Side-chain substitutions in a minibinder directed at a MarR family regulator

The target was a DNA-binding transcriptional regulator of the MarR family from Streptomyces.

Target sequence: MAVKTADARLEERWRDILTVHAHTMCEIDRALHPHGLGASDFEVLDILATAAPEAGDQCRVQNLVGRVHLSQSALSRLIGRLEKEGLVERSVCAEDRRGVWVALTDKGRALYAEVLPLQRAVLARMLAERAG

Starting minibinder sequence: SEELFQILWKLLHAVIYWMQGGGLYDPEGREKFKKELRELRKEFEKYKEENGDDSEDAKFMEEIFNFFLN

Folding the sequences together gives this model.
Amino acid sequence: MAVKTADARLEERWRDILTVHAHTMCEIDRALHPHGLGASDFEVLDILATAAPEAGDQCRVQNLVGRVHLSQSALSRLIGRLEKEGLVERSVCAEDRRGVWVALTDKGRALYAEVLPLQRAVLARMLAERAG
Amino acid sequence: SEELFQILWKLLHAVIYWMQGGGLYDPEGREKFKKELRELRKEFEKYKEENGDDSEDAKFMEEIFNFFLN
């Protein structure tokens, strides 16, 4: 009830939000394609790169499932591809045996740092145009 | 700023994912969604504290957070 005006704004703009989101995903894919990455690949790298510093840029696979917005099977295939390309690696923490950990390699961290400005530029262009 | 757009992107992506996926039909899904948004709100509040951003995009993000988190 306290957000009736916000509801009306969101409903009025919902179609535009869906369109901007879809176009932005496409533009991220396009910008990252020369580096062998898609938008979903970047999201995984981004989550790992900004994860808890004490975990050394790693994350439990189950936590990734909730954050990358992919099906579990799609995420599993994506992690496997990134691992094959040397961008991430799996490990098992002796402290906790309930999950497998995924961490950035040095190559993955370097590639993330290289493509981050490209992804930021796409967001700035696509989202600023929406506001204008 | 680029930092604001990164947070906004994460927020929009999360909202669209949860709304389209139908996970909000049960209490566990609703709680997971709210947890994700609360974490994003913390990032947003830290960003605002450090940068003092009162732009239209920052106000829009506040409206989205308020709508879903009450």
């Amino acid at each position: 009830m306290a957000v009736k005006t916000a509801d009306a704004r969101l409903e009025e703009r919902w179609r535009d939000i869906l369109t901007v989101h879809a176009h932005t995903m496409c533009e991220i894919d396009r910008a990252l394609h020369p580096h062998g990455l898609g938008a979903s690949d970047f999201e995984v790298l981004d989550i790992l790169a900004t994860a808890a510093p004490e975990a050394g840029d790693q994350c439990r696979v189950q936590n990734l499932v909730g954050r990358v917005h992919l099906s579990q099977s799609a995420l599993s295939r994506l992690i496997g591809r990134l691992e094959k390309e040397g961008l991430v690696e799996r490990s098992v923490c002796a402290e906790d045996r309930r999950g497998v950990w995924v961490a950035l390699t040095d190559k993955g961290r370097a590639l993330y740092a290289e493509v981050l400005p490209l992804q930021r530029a796409v967001l700035a262009r696509m989202l600023a145009e929406r506001a204008g | 700023s680029e930092e604001l757009f990164q947070i906004l992107w994460k927020l929009l992506h999360a909202v669209i994912y949860w709304m389209q996926g139908g996970g909000l039909y049960d209490p566990e899904g609703r709680e997971k969604f709210k947890k994700e948004l609360r974490e994003l709100r913390k990032e947003f509040e830290k960003y605002k504290e450090e940068n003092g951003d009162d732009s239209e995009d920052a106000k829009f993000m506040e409206e989205i957070f308020n709508f879903f988190l009450n």

All structures and changes in binding described here were computed, and none was measured in the laboratory.

The first design, K10R+E63K+N66A, was predicted to weaken binding. In the starting binder, K10 had only grazed target D46, while E63 and N66 on helix 3 had no lasting contacts. The variant could not be placed reliably on the target, so its contacts offered no explanation. The starting sequence remained the template.

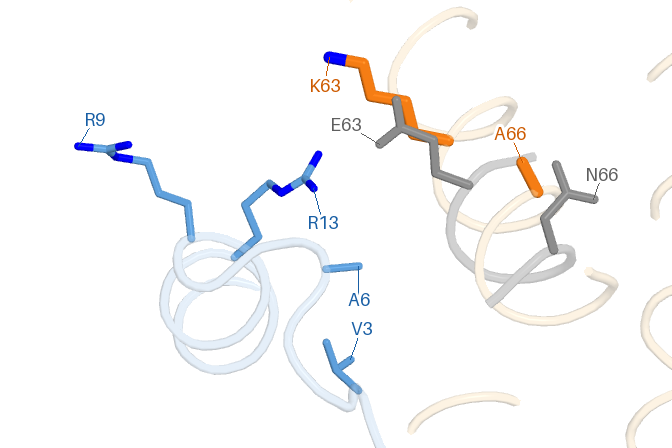
E63K and N66A are shown near target A6, R9 and R13, with old side chains in gray, new ones in orange and target residues in blue. Throughout, dashed lines are the polar contacts of just the one model drawn; the text counts only contacts that most of the models share.

The complex with the F5A+I16V variant was predicted to be much tighter than that with the template. Both substitutions shortened side chains on helix 1. F5 had lain against target L123, A124, L127 and A128, and alanine retained L123 and L127. V16, like the isoleucine before it, touched target L18 and H21. Binder Q6 lost its hydrogen bond to target Q119, and binder L8 left target L127. Smaller side chains may have let the helix seat more comfortably, although neither substitution was tested alone. This design became the template.

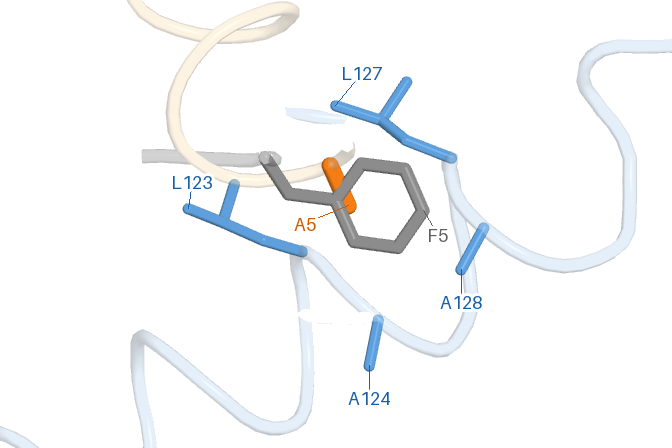
F5A is shown with target L123, A124, L127 and A128.

W9H+E63D gave a loss of predicted affinity. On helix 1, the large indole of W9 had reached target H21, T24, M25, I28 and L123, whereas the smaller, more polar histidine reached only L123. On helix 3, E63 had formed salt bridges with target R9 and R13 in this template, but the shorter aspartate merely brushed R9. Lost packing, lost charge pairing or both could account for the result, and the template was retained.

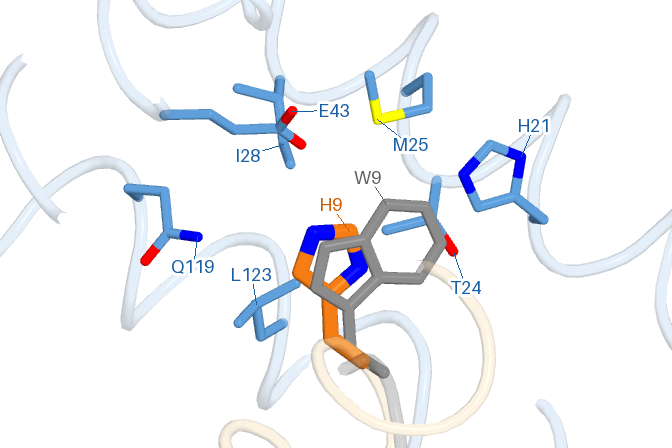
W9H is shown with target H21, T24, M25, I28 and L123.

The consequence of G29A+F60E+F67L was stronger predicted binding. On helix 3, F60 had rested on target R13 and I17. Glutamate still lay against R13 and added salt bridges to both R13 and R130, a plausible advantage between basic side chains. L67 kept the contact with target L10 but not that with D7. Position 29 on helix 2 made no steady contact as either residue, although alanine generally favors a helix more than glycine does. Elsewhere, binder Q20 met target L18 and binder F68 met target I17. All three substitutions passed into the template.

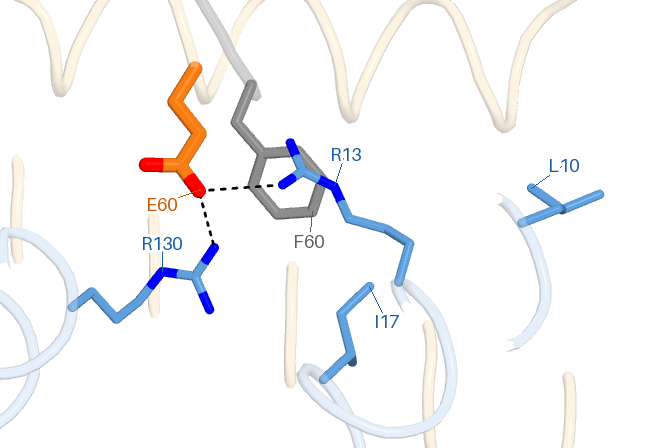
F60E is shown with target L10, R13, I17 and R130.

The S1Q+A14L variant was expected to bind less tightly than the template. Position 1, at the binder's amino terminus, skimmed target L127 before and after, as position 14 on helix 1 skimmed target H69. The larger side chains thus gained nothing, and binder Q20 lost its contact with target L18. These small differences did not clearly explain the outcome. Neither substitution was kept.

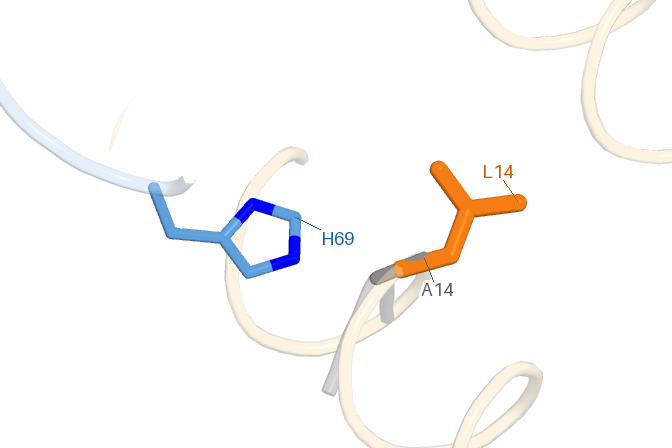
A14L is shown with target H69.

L4F+A5K+I64V produced a large loss of predicted affinity. In the template, L4 and A5 on helix 1 had both touched target L127, A5 had also touched L123, and I64 on helix 3 had leaned on target R13. No dependable binding arrangement was found for the variant. A charged lysine facing target leucines was a reasonable suspect, but the other substitutions could not be excluded. The template was unchanged.

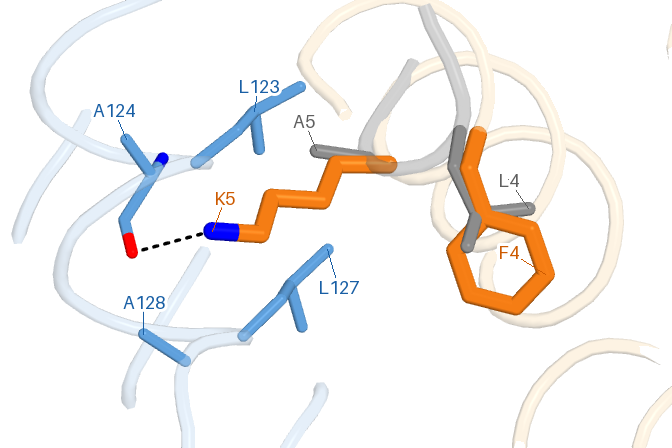
A5K and L4F are shown with target L123, A124, L127 and A128.

H13Q+Y17I+E36D greatly weakened predicted binding. On helix 1, H13 had hydrogen-bonded to target H21 and E43 and lain against M25 and H69, while glutamine kept only the bond to E43. Y17 had covered target H69 and L70, and isoleucine instead met R67, V68 and H69. On helix 2, shortening E36 to aspartate removed a hydrogen bond to target H69. Binder L8 and W9 also lost target M126. Several contacts around the target's H69 loop had changed together, so no single cause could be assigned, and the design was set aside.

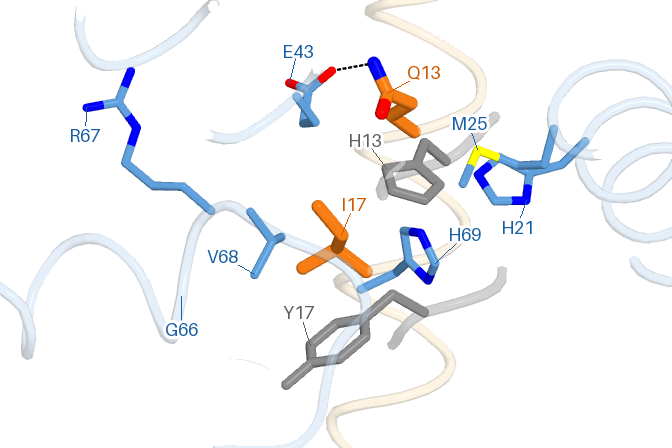
H13Q and Y17I are shown with target H21, M25, E43, R67, V68 and H69.

The complex with L4F+E36K+I64F+L67R was predicted to be far weaker than that with the template. F4 touched target A131 where leucine had touched L127, K36 gave up the hydrogen bond to target H69, and F64 lost target R13. L67 had rested on target L10, but arginine placed a positive charge near target R9, where repulsion was likely. The whole binder shifted, bringing its L8, W9 and L12 onto target L127 and drawing L8 and W9 off M126. None of these substitutions was adopted.

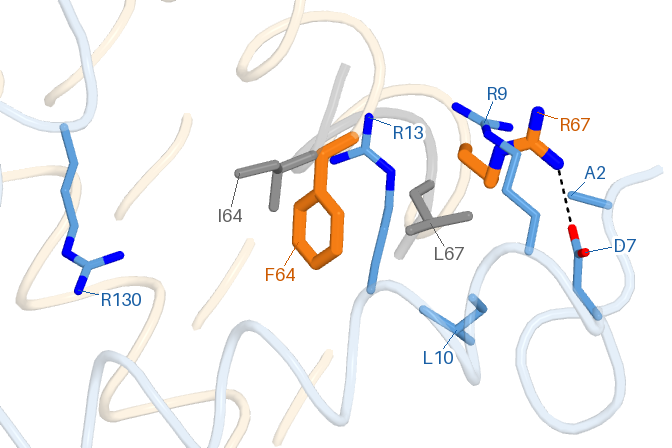
L67R and I64F are shown with target R9, L10, R13 and R130.

For L8Y+V16A+E60I, predicted affinity fell. On helix 1, tyrosine extended the reach of position 8 from target M126 to L127 and R130, with a hydrogen bond to R130. However, A16 retained target H21 without L18, and the uncharged I60 surrendered the salt bridges to target R13 and R130. These losses may have outweighed any benefit from the ring. The template stayed as it was.

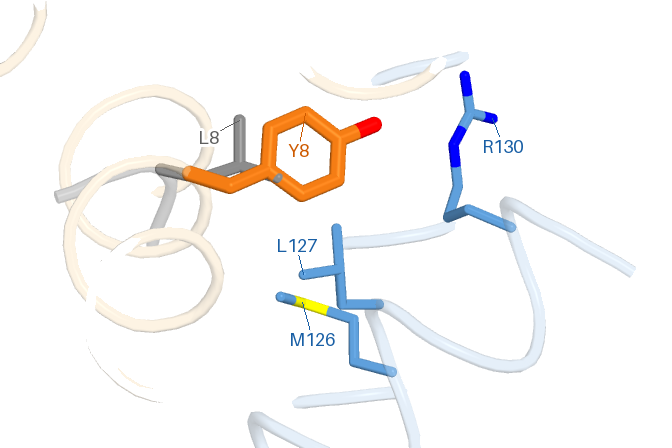
L8Y is shown with target M126, L127 and R130.

Q6L+L8F+D57V+N70Q strengthened predicted binding. Q6 on helix 1 had scarcely reached target R120 and L123, whereas leucine settled against R120. F8 kept target M126 and added R130. On helix 3, D57 had touched target L127, and valine spread across L127, R130 and A131. Position 70, at the carboxyl terminus, remained without steady contact, while binder I64 gained target I17. Better nonpolar coverage of the target's leucine and the hydrocarbon stems of its arginines was a likely explanation. This design became the new template.

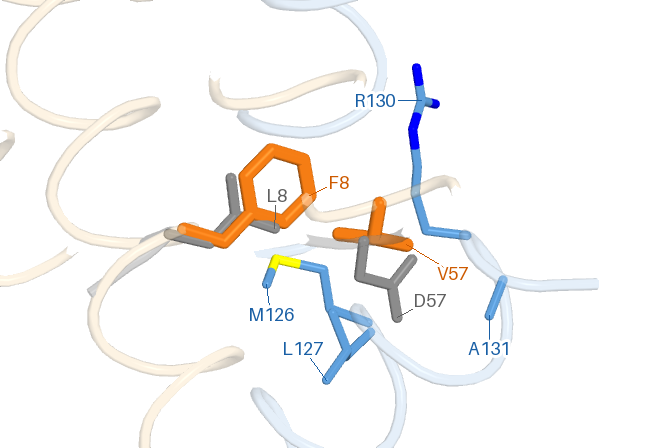
L8F and D57V are shown with target M126, L127, R130 and A131.

The E2L+A5V+L67I+F68Q variant was computed to bind less tightly than the template. On helix 1, L2 still touched target R120 but could not form the salt bridge made by E2, and V5 added target A128 to the contacts of alanine. On helix 3, I67 kept target L10 but lost R13, and Q68 lost the contact of phenylalanine with L10. Binder F8 and W9 exchanged target M126 for L127, which binder L4 no longer touched. Both ends of the binder had given up contacts, and the template was kept.

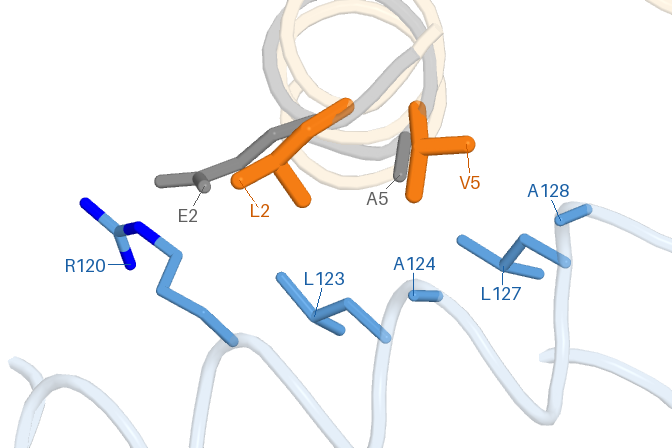
A5V and E2L are shown with target R120, L123, A124, L127 and A128.

L4M+L12A+E60Y lowered predicted affinity. M4 preserved the contact with target L127. L12, in the middle of helix 1, had lain against target I17 and V20, but alanine hardly reached I17 and H21. Y60 touched target R13 and R130 and hydrogen-bonded to R130, removing an acidic group from the vicinity of target D16 at the cost of the salt bridges. Binder E2 lost its salt bridge too, and binder F8 and W9 again left target M126. Poorer packing at position 12 and lost charge pairing may both have contributed. The design was not carried forward.

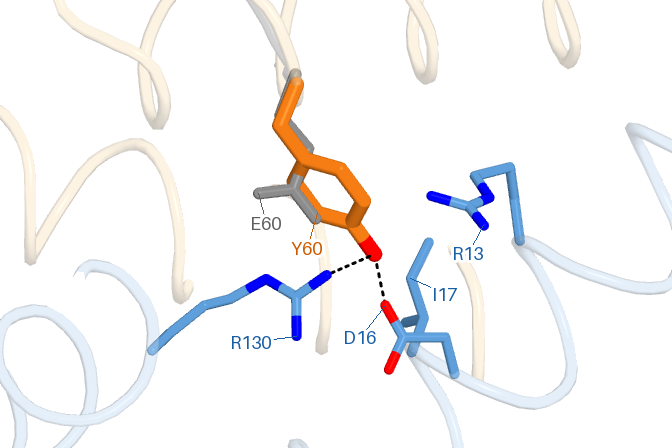
E60Y is shown with target R13, D16, I17 and R130.

The result of F8L+V16F was weaker predicted binding. Restoring leucine at position 8 kept target M126 but gave up R130. V16 had fitted against target W14, L18 and H21, and phenylalanine, despite its size, touched only L18 and H21. This suggested that a compact side chain suited position 16, although the loss at position 8 might alone have been responsible. The template was retained.

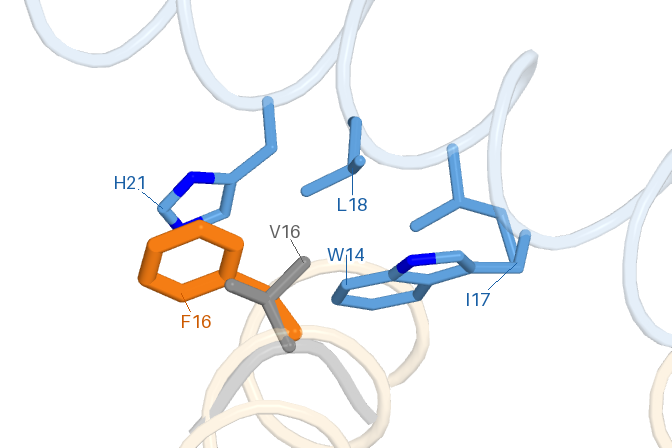
V16F is shown with target W14, I17, L18 and H21.

The L11M+V15I variant was predicted to bind about as tightly as the template. Position 11 on helix 1 made no steady target contact as either residue. I15 met target W14 and I17 just as valine had, although binder I64 lost I17. These conservative substitutions appeared to be tolerated without advantage and were not adopted.

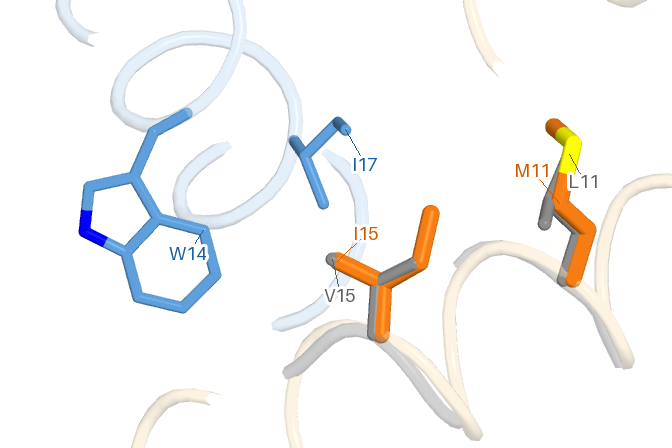
V15I and L11M are shown with target W14 and I17.

A5I+F8Y+I64D brought a loss of predicted affinity. I5 touched the same target leucines as alanine. Y8 left target M126 and R130 to touch L127 and hydrogen-bond to R13, while D64 gained a salt bridge to target R13 but lost I17. Binder W9 moved off target I28 and M126 and onto L127, which binder L4 vacated. The new polar interactions apparently did not compensate for the disturbed packing, and the template stood.

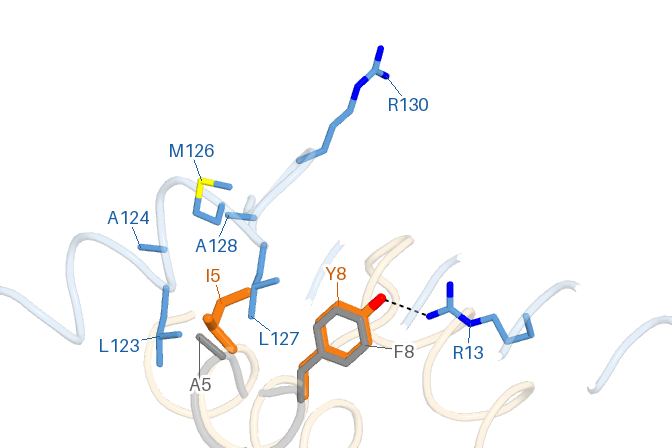
A5I and F8Y are shown with target R13, L123, M126, L127 and R130.

H13Q+V15I left predicted binding essentially unchanged. I15 again kept target W14 and I17, and binder I64 again lost I17. Q13 only grazed target H21, E43 and H69, without the hydrogen bonds of histidine. Since V15I had also appeared in a neutral design, those bonds seemed dispensable in this template. By inference, the large loss with H13Q+Y17I+E36D probably owed more to positions 17 and 36. The template was not replaced.

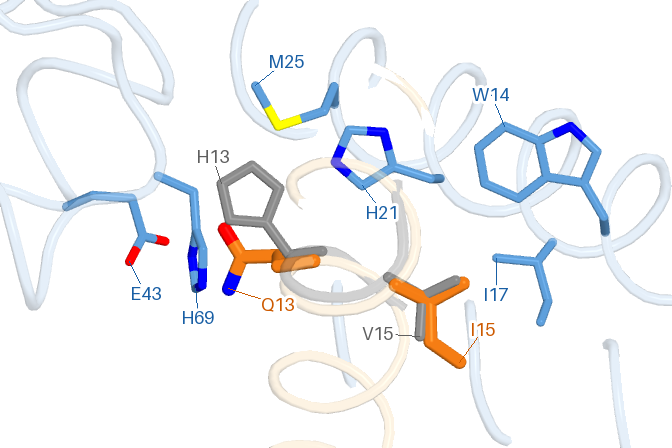
H13Q and V15I are shown with target W14, I17, H21, M25, E43 and H69.

The best design overall was therefore F5A+Q6L+L8F+I16V+G29A+D57V+F60E+F67L+N70Q. It was predicted to bind far more tightly than the starting minibinder, with a confidently modelled interface.

Final sequence: SEELALIFWKLLHAVVYWMQGGGLYDPEAREKFKKELRELRKEFEKYKEENGDDSEVAKEMEEIFNLFLQ

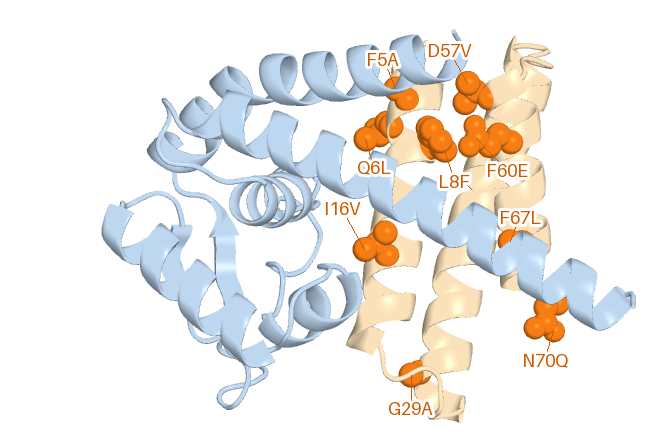
The final complex is shown with the target in pale blue, the binder in pale orange and side chains that differ from the start as orange spheres.

The predictions favored a largely nonpolar face on binder helix 1, though substitutions were always tested in groups and individual roles remain inferences. That face had a small alanine at position 5 against target L123 and L127, phenylalanine at 8 against M126 and R130, tryptophan at 9 across H21, T24, M25, I28 and L123, leucine at 12 on I17 and V20, and valine at 16 against W14, L18 and H21. Binder L4, L6, V57, I64, L67 and F68 extended the packing. Glutamates at binder positions 2, 60 and 63 paired with target R120, R13 and R130, while binder Y17 and E36 engaged the target's H69 loop. Binder positions 11, 13 and 15 tolerated modest changes. The predictions argued against enlarging position 5, shrinking 9 or 12, placing tyrosine at 8 or replacing I64, and against removing those glutamates or bringing positive charge near target R9 and R13.